Minibinder design against ribosome-binding factor A

A tyrosine on one helix of ribosome-binding factor A, with its broad ring and a hydroxyl able to form hydrogen bonds, was the most distinctive residue of the site studied here. The target came from the Bacteroidota/Chlorobiota group, and the binder was a helical protein of 85 residues.

Target sequence: MSIRTERVAALLKSDIGGILQMEYQHDAMLTVTTVRVSPDLMQAHVYLSIFSNQDNNTEIFEFIREKTPEIRKKLASRIRHQVRRIPEIHFHLDDTAEYVEKIDALFRKIHDENKDAGDRDQGSEDSGSEDKGSS

Starting binder sequence: SEEEERLGRKVKENPLKFFRSLLKRAAKYFPNFSAKRRREIAEELRSLTVEHVRKNLGEYLSEEQLEEFERRARRAAEEFLREAQ

Predicted structure:
């Protein structure tokens, strides 16, 4: 990715992030995680992370996709003096943070299960008894 | 957190490699678990990873490409479980 596309991607990430934070927050946290801009600067792929207290990330994502023209219009108002043309905006779901949290939760569960299994196995023994050839 | 952000970058770069690393991490707990429980853990990790790939890449991949990823993930889990024996 060229320096020019990197600069535009960073600009879009910041400004789209601000628009989502200020005007499209619901009972969920919306974060722009990555922006990829085409070499001709005409298309931008914007990846959204959604953290919701409800199991409705797909519904929130579809709402944002339906609002793409409105979001692009607001983006244009913020950056028209910084770019010659406002790129087409394509939103994509990024559930990576949610996925990592589910992975961490699973390992916490495994850790607790491993601790309980160890405690149960050793609850009726002491190390001296094991050493003395109860074998 | 910063560690969660680092893990997020790794899974984006190569989901299958990341999945294999999760299996290796889980193996640290295997001595205290039955073969059945080890298989359940591997399947849970696989299921979460496949779901993630479908949600993040499903619009860009054909159904055959998604099925191929699932086959590779299943094979990786099976190979790992046999080697951990």
């Amino acid at each position: 990715m060229s320096i020019r596309t990197e600069r535009v991607a960073a600009l879009l990430k910041s400004d789209i992030g601000g628009i989502l934070q200020m005007e499209y927050q619901h009972d969920a946290m919306l974060t722009v995680t990555t922006v990829r801009v085409s070499p001709d600067l005409m298309q931008a792929h914007v990846y959204l992370s959604i953290f919701s207290n409800q199991d409705n990330n797909t519904e929130i994502f579809e709402f944002i996709r339906e609002k793409t023209p409105e979001i692009r219009k607001k983006l244009a108002s913020r950056i028209r003096h910084q770019v010659r043309r406002i790129p087409e905006i394509h939103f994509h779901l990024d559930d990576t943070a949610e996925y990592v949290e589910k992975i961490d939760a699973l390992f916490r569960k495994i850790h607790d299960e491993n601790k309980d299994a160890g405690d149960r196995d050793q609850g009726s023994e002491d190390s001296g008894s094991e050493d003395k050839g109860s074998s | 957190s910063e560690e969660e952000e680092r893990l997020g970058r790794k899974v984006k770069e190569n989901p299958l490699k990341f999945f294999r690393s999760l299996l290796k991490r889980a193996a640290k707990y295997f001595p205290n678990f039955s073969a059945k429980r080890r298989r359940e853990i591997a399947e849970e990790l696989r299921s979460l990873t496949v779901e993630h790939v479908r949600k993040n890449l499903g619009e860009y991949l054909s159904e055959e490409q998604l099925e191929e990823f699932e086959r590779r993930a299943r094979r990786a889990a099976e190979e790992f479980l046999r080697e951990a024996q």

All structures and binding outcomes here were predicted by computer, and none was measured.

In the starting model, the binder's first two helices lay against that tyrosine, the target's Tyr99, and its neighbours Ile103, Leu106, Phe107 and Ile110. Each trial mutated the reference, meaning the best binder so far, and was compared with it.

Trial 1 introduced p.Phe18His in helix 1, and predicted binding was unchanged. The binder's Phe18 had rested against the target's Tyr99. Histidine kept that contact and added a hydrogen bond, while the binder's Val11 and Thr49 stopped packing on the tyrosine. Gain and loss may have cancelled, and the starting design remained the reference.

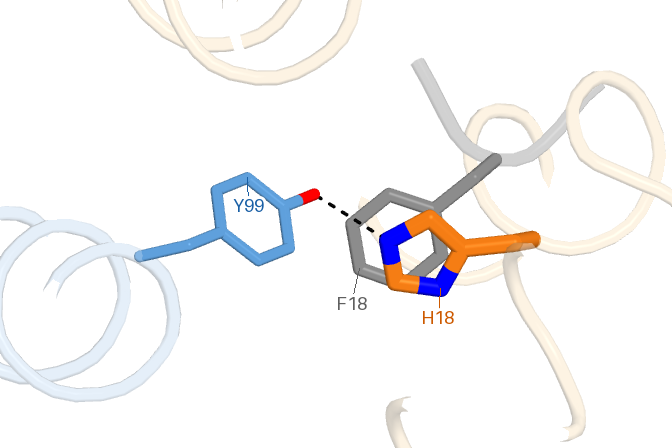
p.Phe18His beside the target's Tyr99, with the old side chain in gray, the new one in orange and target residues in blue. Throughout, dashed lines are the polar contacts of just the one model drawn; some don't hold up in repeat predictions, and the text doesn't count them.

Trial 2 combined p.Arg25Thr in helix 1 with p.Phe33Ile in the following loop, and the predicted effect was neutral. Threonine met the target's Phe107, as arginine had. Isoleucine, however, gave up the phenylalanine's contacts with the target's Ile110, Glu113 and Asn114, which suggested that this end of the interface had some slack. Neither mutation was kept.

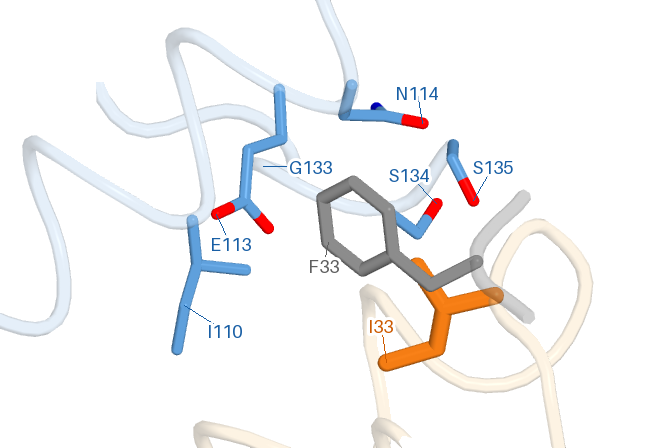
p.Phe33Ile with the target's Ile110, Glu113 and Asn114.

In trial 3, p.Asn14Ser and p.Pro15Ala, both in helix 1, improved predicted binding. Neither original residue had held a steady target contact. Now Ser14 lay against the target's Gln25, Ala15 grazed its Met29, and the whole binder shifted. The binder's Leu7 left the target's Val100 for Gly18 and Met22, and the binder's Lys12 lost its salt bridge to the target's Asp94. Proline lacks a backbone NH and constrains a helix, so its removal may have allowed the new fit, although the two mutations were not separated. This design became the reference.

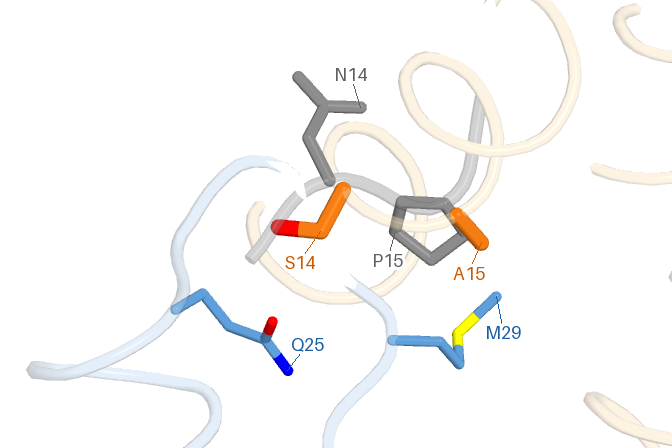
p.Asn14Ser and p.Pro15Ala near the target's Gln25 and Met29, with the old binder laid onto the new pose.

Trial 4 made p.His52Asn in helix 2, and the design was predicted to bind about as well as the reference. The binder's histidine had touched the target's Met29 and Tyr99, whereas the smaller asparagine reached only Tyr99. The Met29 contact seemed dispensable in this setting. The reference kept His52.

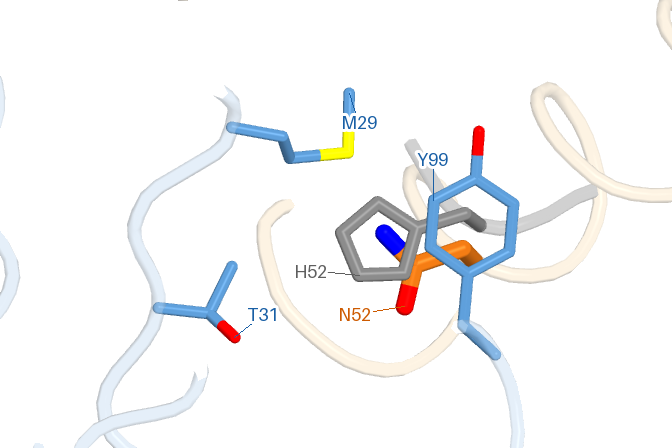
p.His52Asn with the target's Met29, Thr31 and Tyr99.

Trial 5 paired p.Leu7Phe in helix 1 with p.Leu45Gln in helix 2, and the predicted effect was strongly negative. Phenylalanine retained the leucine's contacts with the target's Gly18 and Met22 but not with Gln21. The binder's Leu45 had lain across the target's Leu106 and Phe107, and glutamine touched only Leu106. A polar amide on that greasy patch was a plausible cause, but the rigid ring at position 7 could also have contributed. Both were dropped.

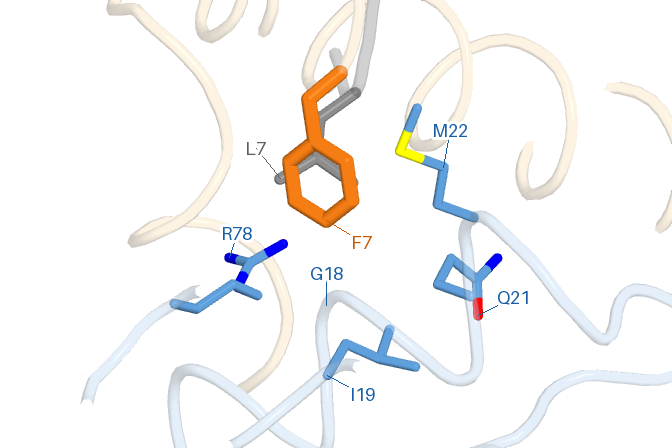
p.Leu7Phe among the target's Gly18, Gln21 and Met22.

With p.Asn32Leu at the end of helix 1, trial 6 left predicted binding unchanged. Leucine still leaned on the target's Asn114 but could not make the asparagine's hydrogen bond to it. Water competes for such bonds at the edge of an interface, which may explain the tolerance. The mutation was not kept.

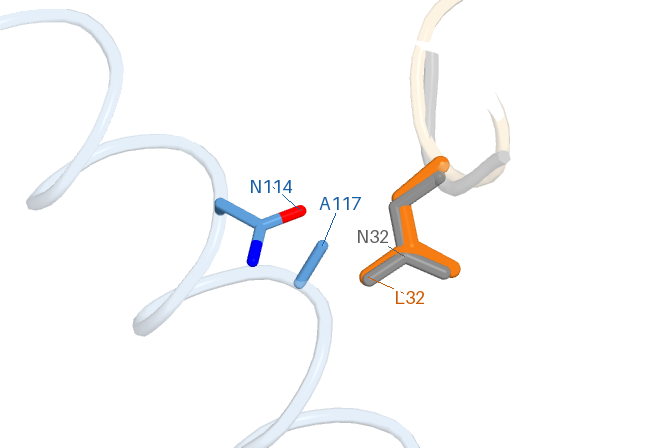
p.Asn32Leu next to the target's Asn114 and Ala117.

Trial 7 tested p.Arg6Thr and p.Asn32Thr, at opposite ends of helix 1, with no real change in predicted binding. Thr6 touched the target's Met22 as arginine had, and Thr32 preserved the hydrogen bond to the target's Asn114 without the packing. Position 32 thus appeared able to spare either kind of contact. The reference stood.

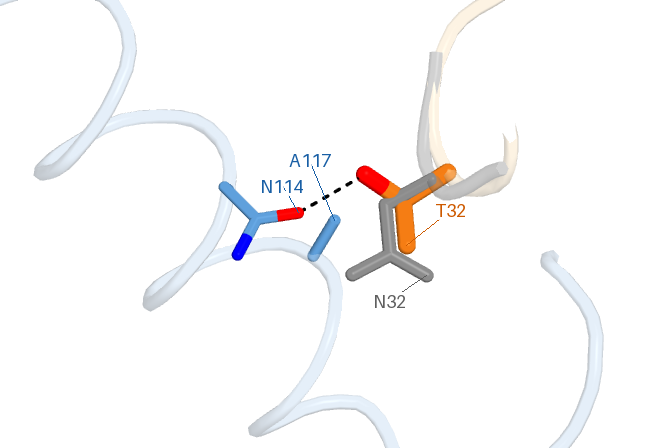
p.Asn32Thr next to the target's Asn114 and Ala117.

In trial 8, p.Lys17Arg in helix 1 and p.Glu44Gly in helix 2 had a neutral predicted effect. The binder's Lys17 had formed a salt bridge with the target's Asp27, whereas arginine, despite its equal charge, only brushed the loop from Gln25 to Asp27. Glycine lost most of the glutamate's contact with the target's Leu106. Neither interaction looked essential, and neither mutation was carried forward.

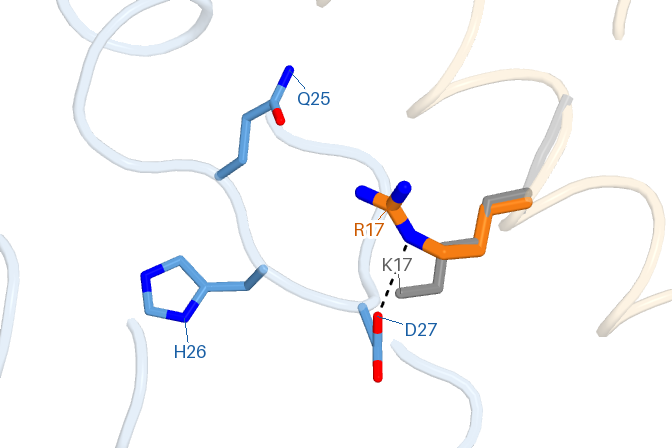
p.Lys17Arg by the target's Gln25, His26 and Asp27.

Trial 9 brought p.Ser14Asn in helix 1 together with p.Arg74Glu in helix 3, and the design was predicted to bind better. Serine had simply rested on the target's Gln25. The restored asparagine did so too, and also hydrogen-bonded to the side chain and backbone of the target's Gln21, a residue it had not engaged in the starting pose. Position 74 had no steady target contact before or after. The new bonds offered the likelier explanation, though an indirect effect of the charge reversal could not be excluded. Both mutations entered the reference.

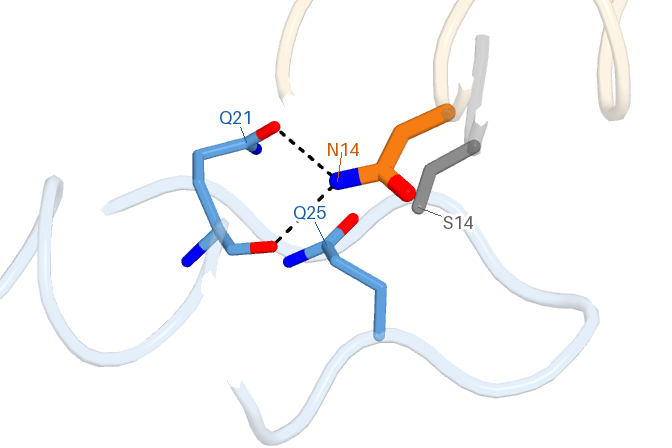
p.Ser14Asn with the target's Gln21 and Gln25.

For p.Leu48Ile in helix 2, the single mutation of trial 10, the predicted effect was positive. The binder's Leu48 had by then lost touch with the target's Tyr99 and met only Lys102 and Ile103. Isoleucine reached all three. Elsewhere, the binder's Phe18 gained packing against the target's Ile103, and the binder's Arg25 against the target's Asn53. Isoleucine branches closer to the backbone than leucine does, and that shape apparently fitted this stretch of helix better. It was adopted into the reference.

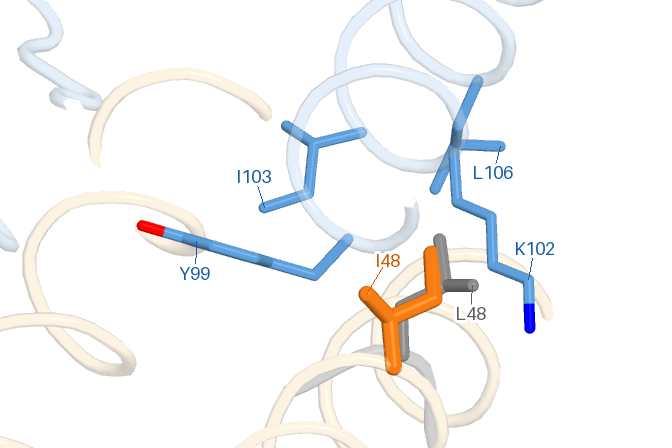
p.Leu48Ile against the target's Tyr99, Lys102, Ile103 and Leu106.

Trial 11 joined p.Lys10Pro in helix 1 to p.His52Gln in helix 2, and predicted binding was greatly reduced. The binder's Lys10 had lain along the target's Met22, which proline scarcely reached. Glutamine kept the target's Met29 and Tyr99 but lost the packing and hydrogen bond that His52 now made with the target's Thr31. A proline within the helix may have distorted it, but the trial could not apportion the loss. Both mutations were discarded.

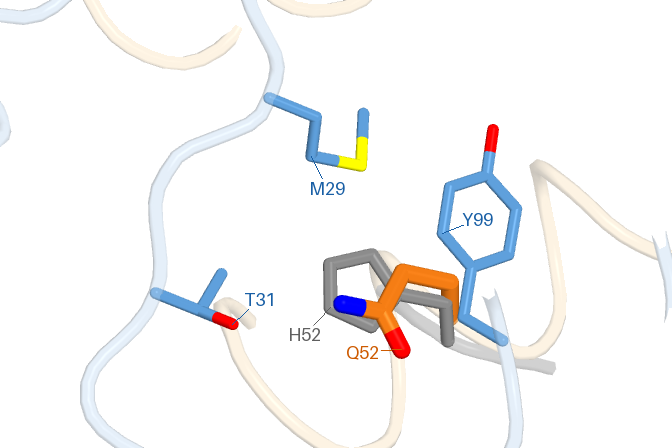
p.His52Gln with the target's Met29, Thr31 and Tyr99.

After p.Arg6Gln and p.Arg25Lys in helix 1, the design of trial 12 was predicted to bind much as before. Glutamine maintained the contact with the target's Met22. Lysine lay against the target's Asn53 and Phe107 as arginine had, but without the hydrogen bond to Asn53, so the charged tip seemed to matter little. The reference was retained.

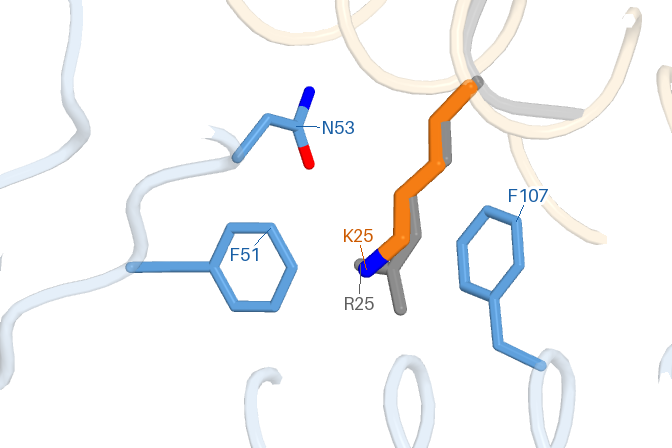
p.Arg25Lys near the target's Phe51, Asn53 and Phe107.

Trial 13 introduced p.Ala26Arg in helix 1 and p.His52Thr in helix 2, and the design was predicted to bind far worse. Arginine still touched the target's Phe107, but put a long, charged chain where a methyl group had sufficed. Threonine lost the histidine's contacts with the target's Met29, Thr31 and Tyr99, meeting Phe51 instead. The pose shifted, and the binder's Phe18 and Leu22 came away from the target's Ile103 and Phe51, respectively. Either mutation could have unseated the binder, and neither was kept.

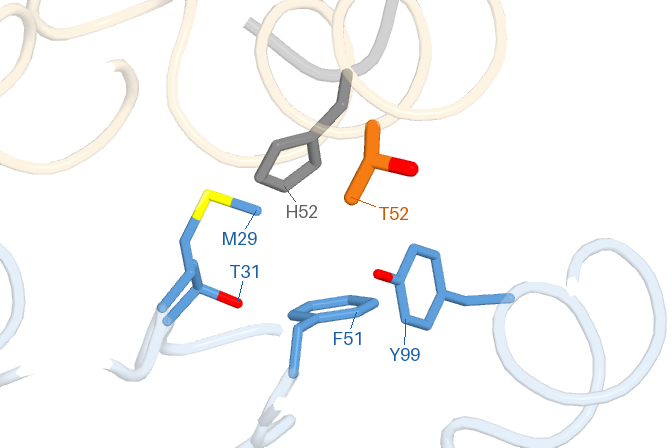
p.His52Thr with the target's Met29, Thr31, Phe51 and Tyr99.

The predicted effect of p.Glu44Lys and p.Ile48Ala, both in helix 2, was negative in trial 14. Lys44 stayed on the target's Leu106 but brought a positive charge close to its Lys109. Alanine held on to the target's Tyr99 while losing Lys102 and Ile103. Charge repulsion and lost hydrophobic bulk were both reasonable explanations, and the pair was rejected.

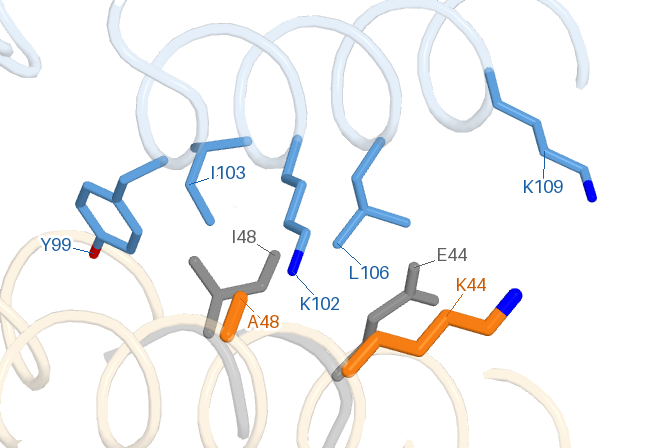
p.Ile48Ala and p.Glu44Lys facing the target's Tyr99, Lys102, Ile103, Leu106 and Lys109.

Trial 15 made p.Leu7Met in helix 1, and predicted binding was unchanged. Methionine covered the target's Gly18 and Met22 just as leucine had. A glycine leaves a shallow opening on a helix, and a flexible hydrophobic chain of similar size seemed to suit it equally well. Leu7 stayed in the reference.

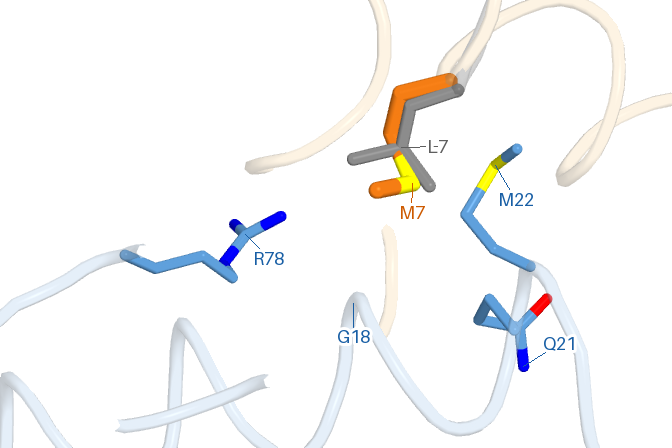
p.Leu7Met by the target's Gly18, Gln21 and Met22.

In trial 16, p.Leu7Glu in helix 1 and p.Tyr60Ile in helix 2 reduced predicted binding. Glutamate kept the contacts with the target's Gly18 and Met22 and added a salt bridge to its Arg78. The binder's Tyr60 had lain over the target's Gly17 and Gly18 and hydrogen-bonded to the backbone of its Ser14 and Gly18. Isoleucine, with no ring or hydroxyl, touched only Gly17. The salt bridge apparently did not offset the loss of the tyrosine, the cost of a charge beside Met22, or both. The reference did not change.

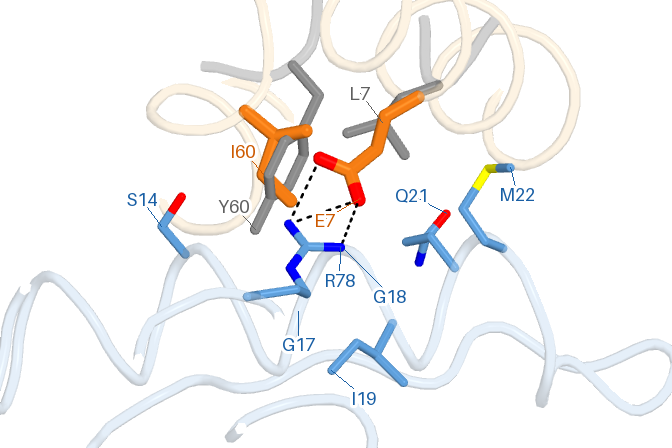
p.Tyr60Ile and p.Leu7Glu with the target's Ser14, Gly17, Gly18, Met22 and Arg78.

Trial 17 placed p.Gln65Met and p.Ala77Leu in helix 3, and the predicted effect was neutral. Neither position made steady contact with the target before or after, so the added hydrophobic surface presumably had nothing there to meet. Neither was retained.

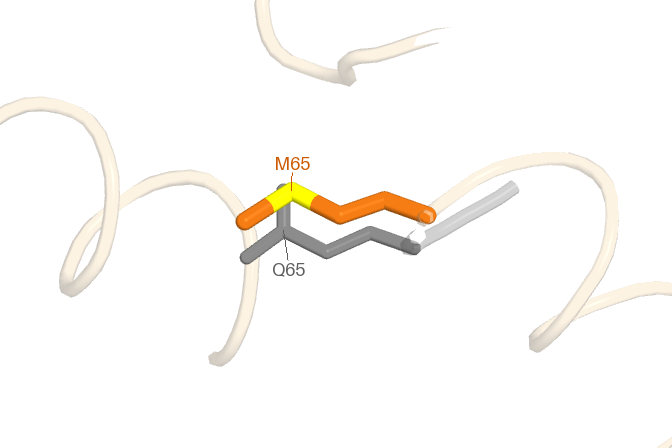
p.Gln65Met, with no target residue close enough to be drawn.

With p.Asn14Lys in helix 1, the design of trial 18 was predicted to bind worse. The asparagine's hydrogen bonds to the target's Gln21 disappeared, and the longer lysine only skimmed the target's Leu20, Gln21, Tyr24, Gln25 and Ala28. The binder's Phe18 and Leu22 also lost some packing. This single mutation supported the idea that a short amide suited the position, and Asn14 was kept.

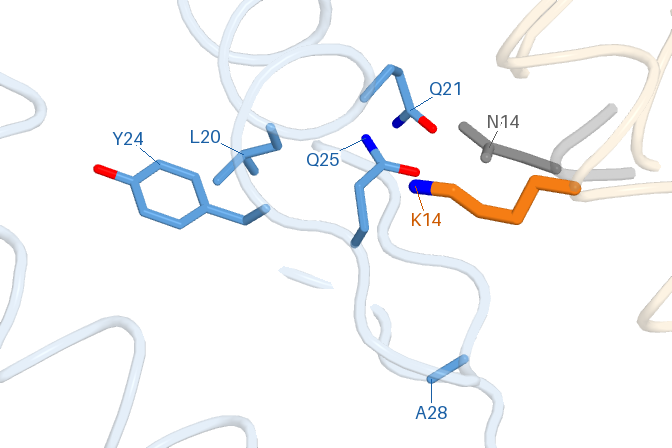
p.Asn14Lys near the target's Leu20, Gln21, Tyr24, Gln25 and Ala28.

Trial 19 tested p.Ile48Lys in helix 2, and predicted binding was reduced. Lysine touched the target's Lys102 and Ile103 but, like the earlier leucine, missed Tyr99. The binder's Asn14 also lost a hydrogen bond to the target's Gln21. An unbranched, charged chain probably filled the hydrophobic space less well than isoleucine, and the mutation was not kept.

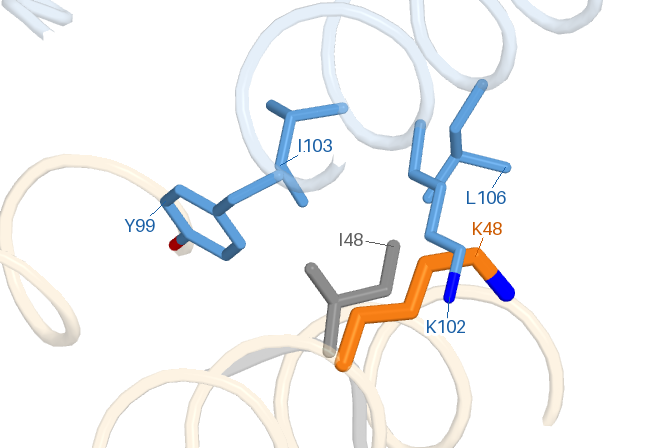
p.Ile48Lys against the target's Tyr99, Lys102, Ile103 and Leu106.

The best design overall was that of trial 10, which was predicted to bind far better than the start, with a confidently modelled interface. It differed from the start by p.Pro15Ala, p.Leu48Ile and p.Arg74Glu, position 14 having returned to asparagine.

Final binder sequence: SEEEERLGRKVKENALKFFRSLLKRAAKYFPNFSAKRRREIAEELRSITVEHVRKNLGEYLSEEQLEEFERRAERAAEEFLREAQ

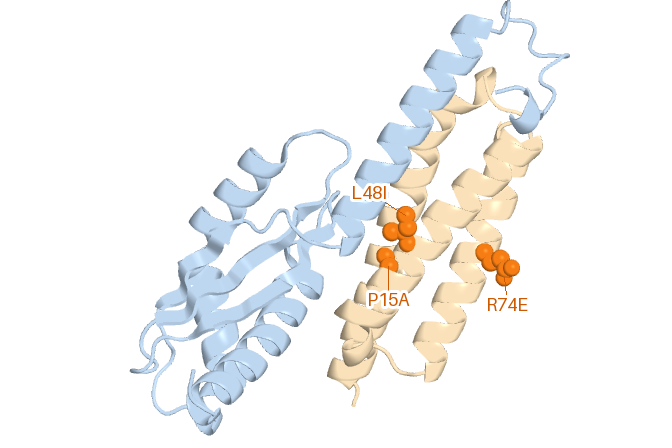
The final complex, with the target in pale blue, the binder in pale orange and the side chains that differ from the start as orange spheres.

The predictions favored a binder that covered the target's hydrophobic stripe from Tyr99 to Phe107 while also reaching its helix around Gly18, Gln21 and Met22. The clearest preferences, each supported by a single mutation, were for branched, hydrophobic isoleucine at binder position 48, against the target's Tyr99, Lys102 and Ile103, and for asparagine at binder position 14, hydrogen-bonded to the target's Gln21. Lysine was disfavored at both. The binder's Phe18 and Leu22 supplied further hydrophobic packing on the target's Phe51 and Ile103, and leucine or methionine served equally at binder position 7.

Evidence from paired mutations was less certain. It favored alanine over proline at binder position 15, along with keeping a small residue at 26, leucine at 45, histidine at 52 for the target's Thr31, and tyrosine at 60 over the target's glycines. Binder positions 6, 17, 25, 32 and 33 tolerated the changes tried, as did 65 and 77 away from the interface. On the whole, the predictions favored avoiding proline within helix 1, polar or charged groups on the hydrophobic stripe, and positive charge next to the target's Lys109.